# Substitutions in a minibinder for a Rhodoblastus CYTH domain protein

The starting design is a 70-residue minibinder modelled against a CYTH domain-containing protein from Rhodoblastus.

Starting design: MKLIEKKMTLKELKEIAEANGEYLDPEAGLVVIRYTDENGKPYLLIGLKISEDNSEDAIYNVTAVPIKKQ

Target, possibly one domain of the full protein: MNVEIERKFLLRTNDWRAEVVDVERYRDGLIAETGCGKVRVRLADSFASLTVKSPATGLARHEFEYPISRSDAELMLTTMCGDMVAQKLRHRVIHEGFEWTVDVYEKRLAGIALAEIELDHEDQHIPLPPWVGAEVTGDARFHKRNMMRLSLASAAPLTVEDLLGLAFLAHA

Modelled complex:
């Protein structure tokens, strides 16, 4: 049973590209979401998985990930996710001994890129690379579900500036 | 297109979400749900919470934006 603790950031520059050690394309589909959590399927170049996640509490949430066949993942993506399929290139980036991911979205979310780092515990101190911008951890504007929904309304590709232009008093 | 803003309660938004098969997190400050009007035209409702409570009477400022297929 796993607990995922992570922080999420905007990108200030592209300098992270010089520190990339691996890249993999992901197709992520949302199958179901309720007040108790969500179910998603992921098809990657090297693996496929089914993931069940609890709602977040602070920075943390429970995550259960199960390997599945590529053929099953493809079928779930095409029949059970509707228009809630996101595609991205996940870059693994090593900075000062810390492993970051930088996700560069493709297709409907082309133009969006976000950095994430998984923590060992919630108050862990990490050196922030100079290419990291504002922190958006827990910001509902940058939740994949909301970005995918908002992309349905835009004739032009959705931008980070479009997302930042939204205002709210609370978030999940 | 011209966007029309309207104040709506959490209760009203939850009813619309249910009618359209959407999940709405009652504690979220941002709501993005699909809505189909009486003529069958699809929209997104984008709601930003403007009150401080989480009750069914919580107020959102809601904009309806036409859905475009991509």
């Amino acid at each position: 049973m796993n607990v995922e603790i992570e922080r999420k950031f905007l990108l200030r520059t592209n300098d992270w590209r010089a520190e990339v050690v691996d890249v993999e394309r992901y197709r992520d589909g949302l199958i179901a979401e309720t007040g108790c959590g969500k179910v998603r399927v992921r098809l990657a170049d090297s693996f496929a998985s089914l993931t069940v996640k609890s709602p977040a509490t602070g920075l943390a949430r429970h995550e259960f990930e199960y390997p599945i066949s590529r053929s099953d993942a493809e079928l779930m993506l095409t029949t059970m996710c509707g228009d809630m399929v996101a595609q991205k290139l996940r870059h693994r980036v090593i900075h000062e001994g810390f492993e970051w991911t930088v996700d560069v979205y493709e297709k409907r979310l082309a133009g969006i890129a976000l950095a994430e780092i998984e923590l060992d515990h919630e108050d862990q101190h990490i050196p922030l690379p100079p290419w990291v911008g504002a922190e958006v951890t827990g910001d509902a504007r940058f939740h994949k579900r909301n970005m995918m929904r908002l992309s349905l309304a835009s004739a032009a590709p959705l931008t980070v500036e479009d997302l930042l232009g939204l205002a709210f008093l609370a978030h999940a | 297109m011209k966007l029309i803003e309207k104040k709506m309660t959490l209760k009203e938004l939850k009813e619309i979400a249910e009618a359209n098969g959407e999940y709405l997190d009652p504690e979220a400050g941002l709501v993005v749900i699909r809505y189909t009007d009486e003529n069958g035209k699809p929209y997104l409702l984008i709601g930003l919470k403007i009150s401080e409570d989480n009750s069914e009477d919580a107020i959102y400022n809601v904009t309806a934006v036409p859905i475009k297929k991509q």

The binder's strands lay L30, V32, L44, I46, L48 and V65 against the target helix spanning R145 to A153 and nearby loops. Binder Y23 rests on target E33, T34 and G35. Salt bridges join binder E22 to target R145 and R149, and binder R34 to target D83. All structures and binding changes here are computed, and none is confirmed by measurement.

Each design is compared with the parent sequence, meaning the best so far.

## L44V and N54K

Q: What are L44V and N54K likely to do to binding?

A: Likely enhance it greatly, and both are kept. In strand 3, the shorter V44 leaves target R149 and L150, retains A153 and picks up L152. Loop residue K54 only grazes target H171. Binder L30 gains target F168, while binder K68 loses its backbone hydrogen bond to target L152. Valine suits strands and may fit the helix better, but neither substitution is tested alone.

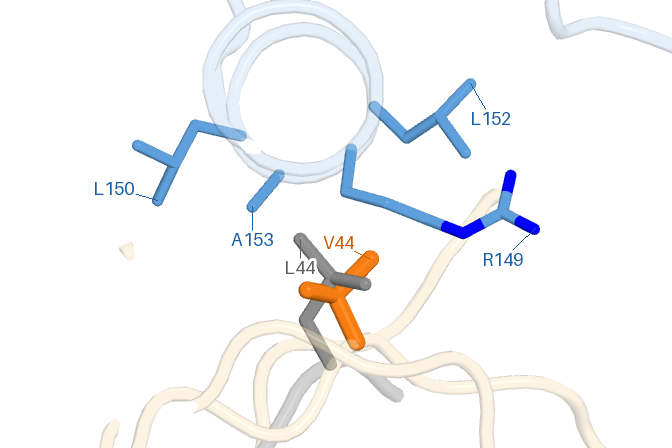
L44V beside target R149, L150, L152 and A153, with the old side chain gray, the new one orange and target residues blue. Only one of the repeated predictions is pictured each time, with dashes for its possible hydrogen bonds; a bond that most other predictions lack is treated as absent in the text.

## G21N

Q: Does predicted binding go down after G21N?

A: No, it stays about level, and the parent sequence stands. Neither residue at this loop position makes lasting contact with the target, although binder R34 gains contact with target L152.

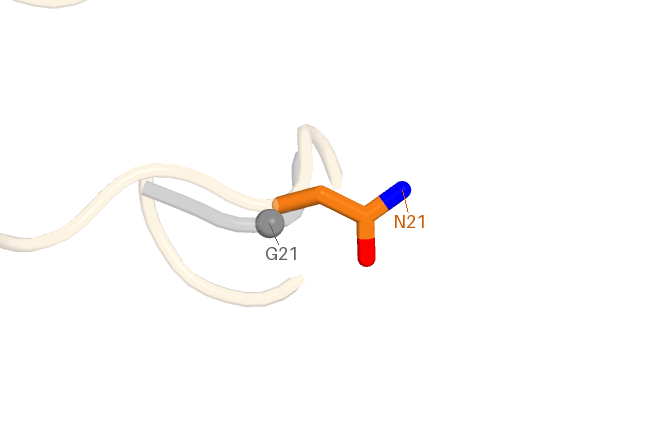
G21N, with no target residue near enough to draw.

## L30M and V32P

Q: Is it true that the design with L30M and V32P is predicted to bind more poorly?

A: Yes, much more poorly, so it is dropped. In the parent's strand 2, L30 lies against target A140, R141 and F168, and V32 against N146, R149 and L150. The variant cannot be placed reliably. Proline lacks a backbone NH and may disrupt the strand, though methionine could also contribute.

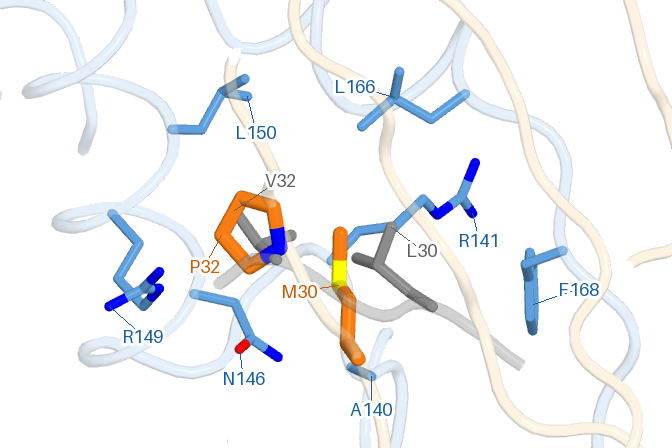
L30M and V32P with target A140, R141, N146, R149, L150, L166 and F168.

## L24I

Q: Does computed binding rise after L24I?

A: No, it stays roughly flat, and L24 remains. Neither isomer holds a contact with the target from this loop, which probably explains the indifference.

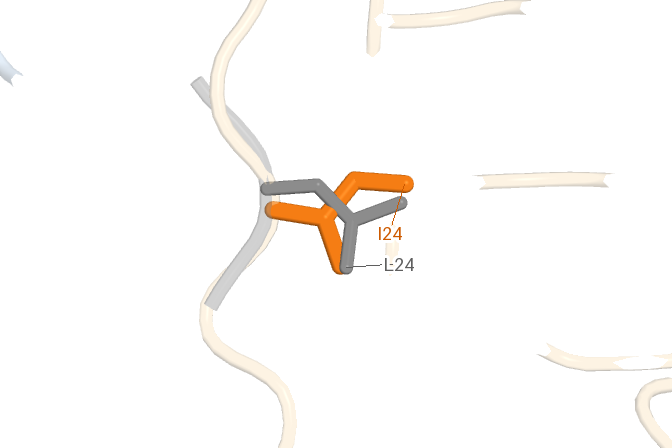
L24I, with no target residue within drawing range.

## E52S and V65T

Q: Following E52S and V65T, how does the binder compare with the parent sequence?

A: It is predicted to bind far worse, and neither is kept. Loop residue 52 loses a faint contact with target L169, while T65 in strand 4 meets target A153 as valine does. These contacts do not explain so large a loss.

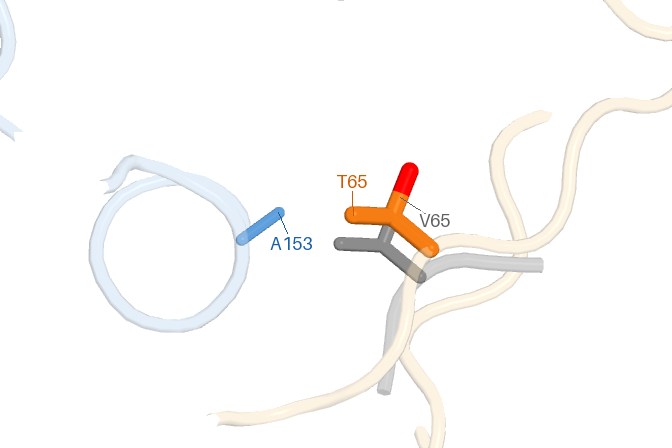
V65T beside target A153.

## L30F and I50V

Q: Are L30F and I50V expected to increase affinity?

A: No, a large decrease is expected, and both are discarded. F30 keeps target A140 and R141 but trades F168 for N146 and L166. Loop residue 50 goes from brushing target L169 to resting on A170. The binder shifts: V44 loses target L152 and K49 loses its backbone hydrogen bond to target L169, though K68 regains its own to L152. The bulky ring may force this movement, but its effect is not isolated.

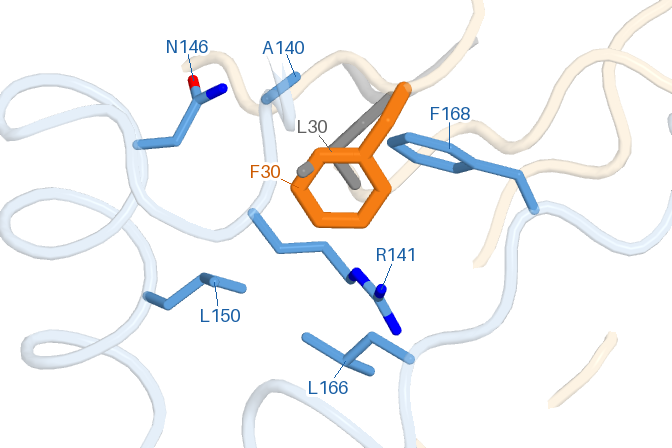
L30F among target A140, R141, N146, L150, L166 and F168.

## Y23L and A28G

Q: What are the loop substitutions Y23L and A28G likely to do to binding?

A: Likely diminish it, so the parent sequence stays. L23 keeps target E33 and makes a backbone hydrogen bond to R145, but gives up T34 and G35. G28, like alanine, hardly reaches target A140, and binder L30 loses target F168. Losing the broad ring, loosening the loop with glycine, or both could be responsible.

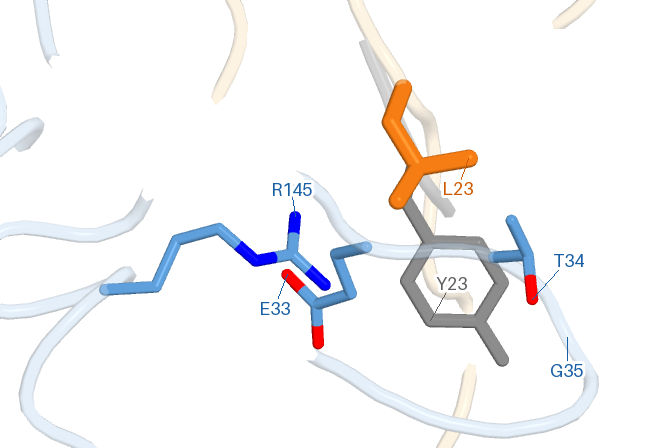
Y23L with target E33, T34, G35 and R145.

## E52P

Q: After E52P, does modelled binding go down?

A: No, it holds about level, and proline is not adopted. Only a glancing contact with target L169 disappears, and this loop seems to tolerate a rigid residue.

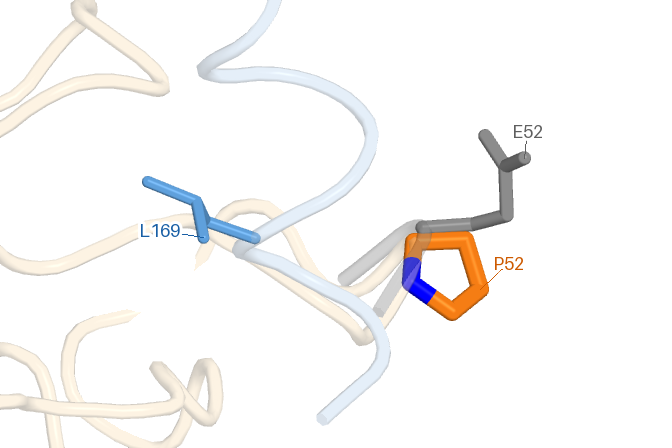
E52P near target L169.

## G29Y and V32K

Q: Would a colleague be justified in expecting poorer binding from G29Y and V32K?

A: Yes, predicted binding is far poorer, and the pair is dropped. The parent's loop residue G29 skims target F168, L169 and A170, while V32 sits against target N146, R149 and L150. The variant has no dependable placement. Tyrosine may crowd the loop, or lysine may be repelled by target R149.

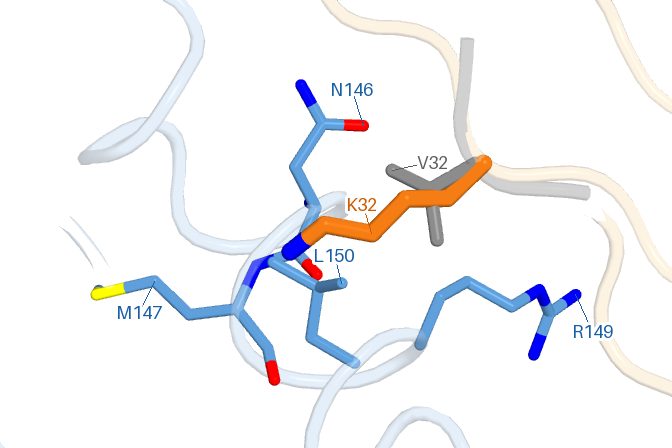
V32K laid onto the parent's pose, with target N146, M147, R149 and L150.

## A28E and E56L

Q: Does predicted binding rise after A28E and E56L?

A: Yes, it rises, and both enter the parent sequence. Where alanine scarcely reaches target A140, E28 lies against A140 and H143, hydrogen bonds to H143 and N146, and forms a salt bridge with R145. Binder Y23 also gains target R145, and binder R34 gains target L152. Loop position 56 has no lasting contact before or after, so E28 is the likelier cause, although this pair cannot prove it.

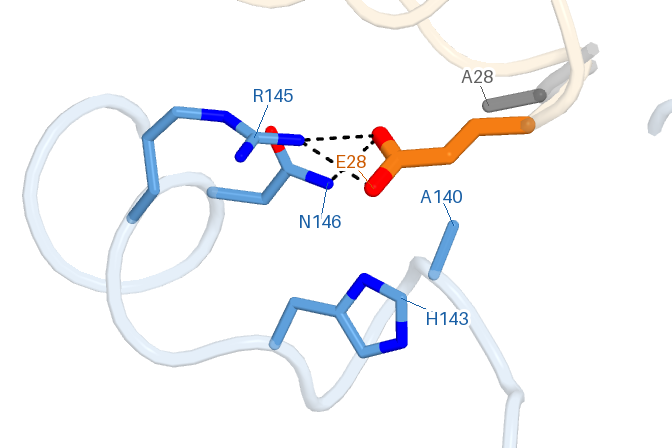
A28E with target A140, H143, R145 and N146.

## E28N and V44L

Q: Following E28N and V44L, how does binding compare with that of the parent sequence?

A: It is computed to be far worse, so E28 and V44 remain. Shorter, neutral N28 retains only target A140, losing the hydrogen bonds and salt bridge. L44 moves from target L152 and A153 back to R149 and L150. Binder Y23 swaps its packing against target R145 for a backbone hydrogen bond, and binder R34 loses target L152. Either substitution could contribute.

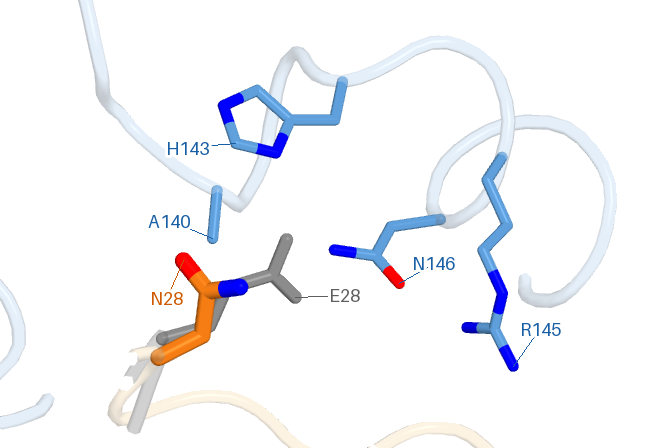
E28N with target A140, H143, R145 and N146.

## V65E

Q: Is V65E expected to increase affinity?

A: Yes, an increase is expected, and E65 is carried forward. Both side chains rest against target A153 from strand 4, so the contacts leave the gain unexplained.

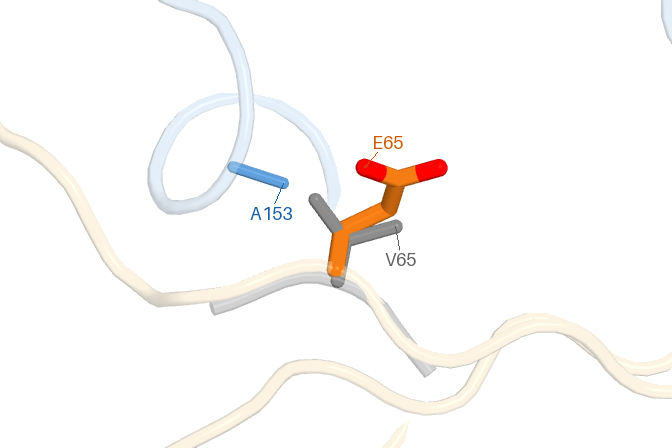
V65E beside target A153.

## E28N

Q: What is E28N alone likely to do to binding?

A: Likely diminish it greatly, so E28 stays. Asparagine again keeps target A140 but loses the bonds to H143, N146 and R145, and binder Y23 no longer leans on R145. With the substitution isolated, glutamate's reach and charge appear important in this polar patch.

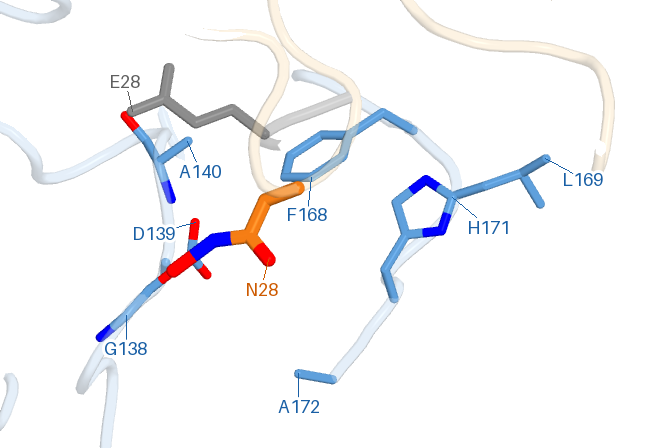
E28N with target residues including D139, A140, F168 and H171.

## E52D

Q: Does computed binding fall after E52D?

A: No, it stays much the same, and the parent sequence is unchanged. In this background neither acidic side chain steadily engages the target from its loop.

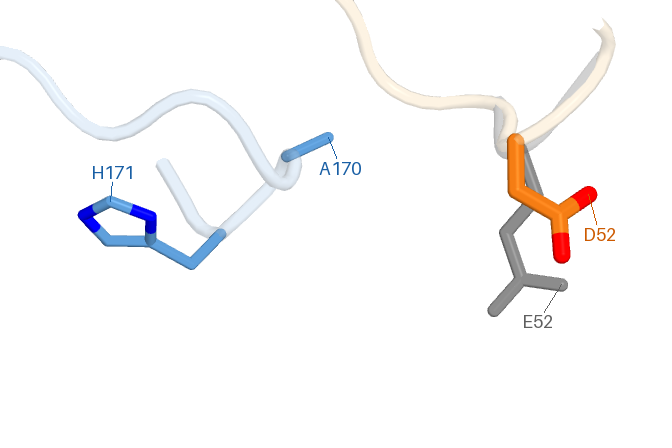
E52D near target A170 and H171.

## Y23S and E28D

Q: Is it true that Y23S and E28D give poorer predicted binding?

A: Yes, far poorer, and neither is kept. S23 touches target T34 and hydrogen bonds to the backbone of T34 and G35, but loses the ring's packing against E33, G35 and R145. D28 merely brushes target A140 and H171, without glutamate's hydrogen bonds or salt bridge, while binder E22 pairs with target R145. Aspartate may be too short despite its charge, though the missing ring could matter too.

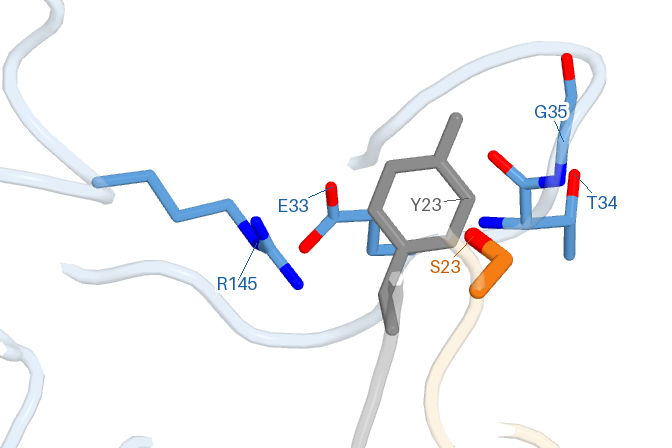
Y23S with target E33, T34, G35 and R145.

## The final design and what this target favors

The best design overall carries A28E, L44V, N54K, E56L and V65E. It is predicted to bind far better than the start, and its interface is modelled with confidence.

Final sequence: MKLIEKKMTLKELKEIAEANGEYLDPEEGLVVIRYTDENGKPYVLIGLKISEDKSLDAIYNVTAEPIKKQ

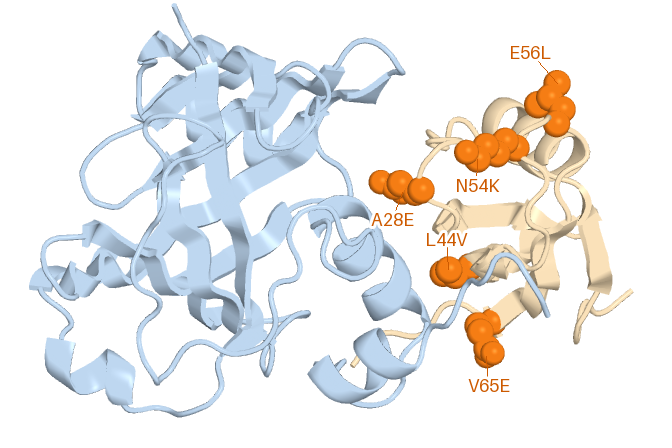
The final complex, with the target pale blue, the binder pale orange and side chains that differ from the start as orange spheres.

The predictions favor an aliphatic strand face, with binder L30, V32, V44, I46 and L48 covering the target helix and nearby A140, R141, L166 and F168. Around it, binder E22 and R34 form salt bridges with target R149 and D83, and binder K49 and K68 make backbone hydrogen bonds to target L169 and L152.

The clearest preference is for glutamate at binder position 28, reaching target H143, R145 and N146. Glutamate is also favored over valine at 65, for unclear reasons. Support for tyrosine at 23, leucine at 30 and valine at 32 and 44 comes only from paired substitutions. The single substitutions at loop positions 21, 24 and 52 matter little.

The predictions argue against asparagine at 28. With the same caution about pairs, they also disfavor aspartate there, smaller residues at 23, bulky rings at 29 or 30, proline or lysine at 32, and threonine at 65.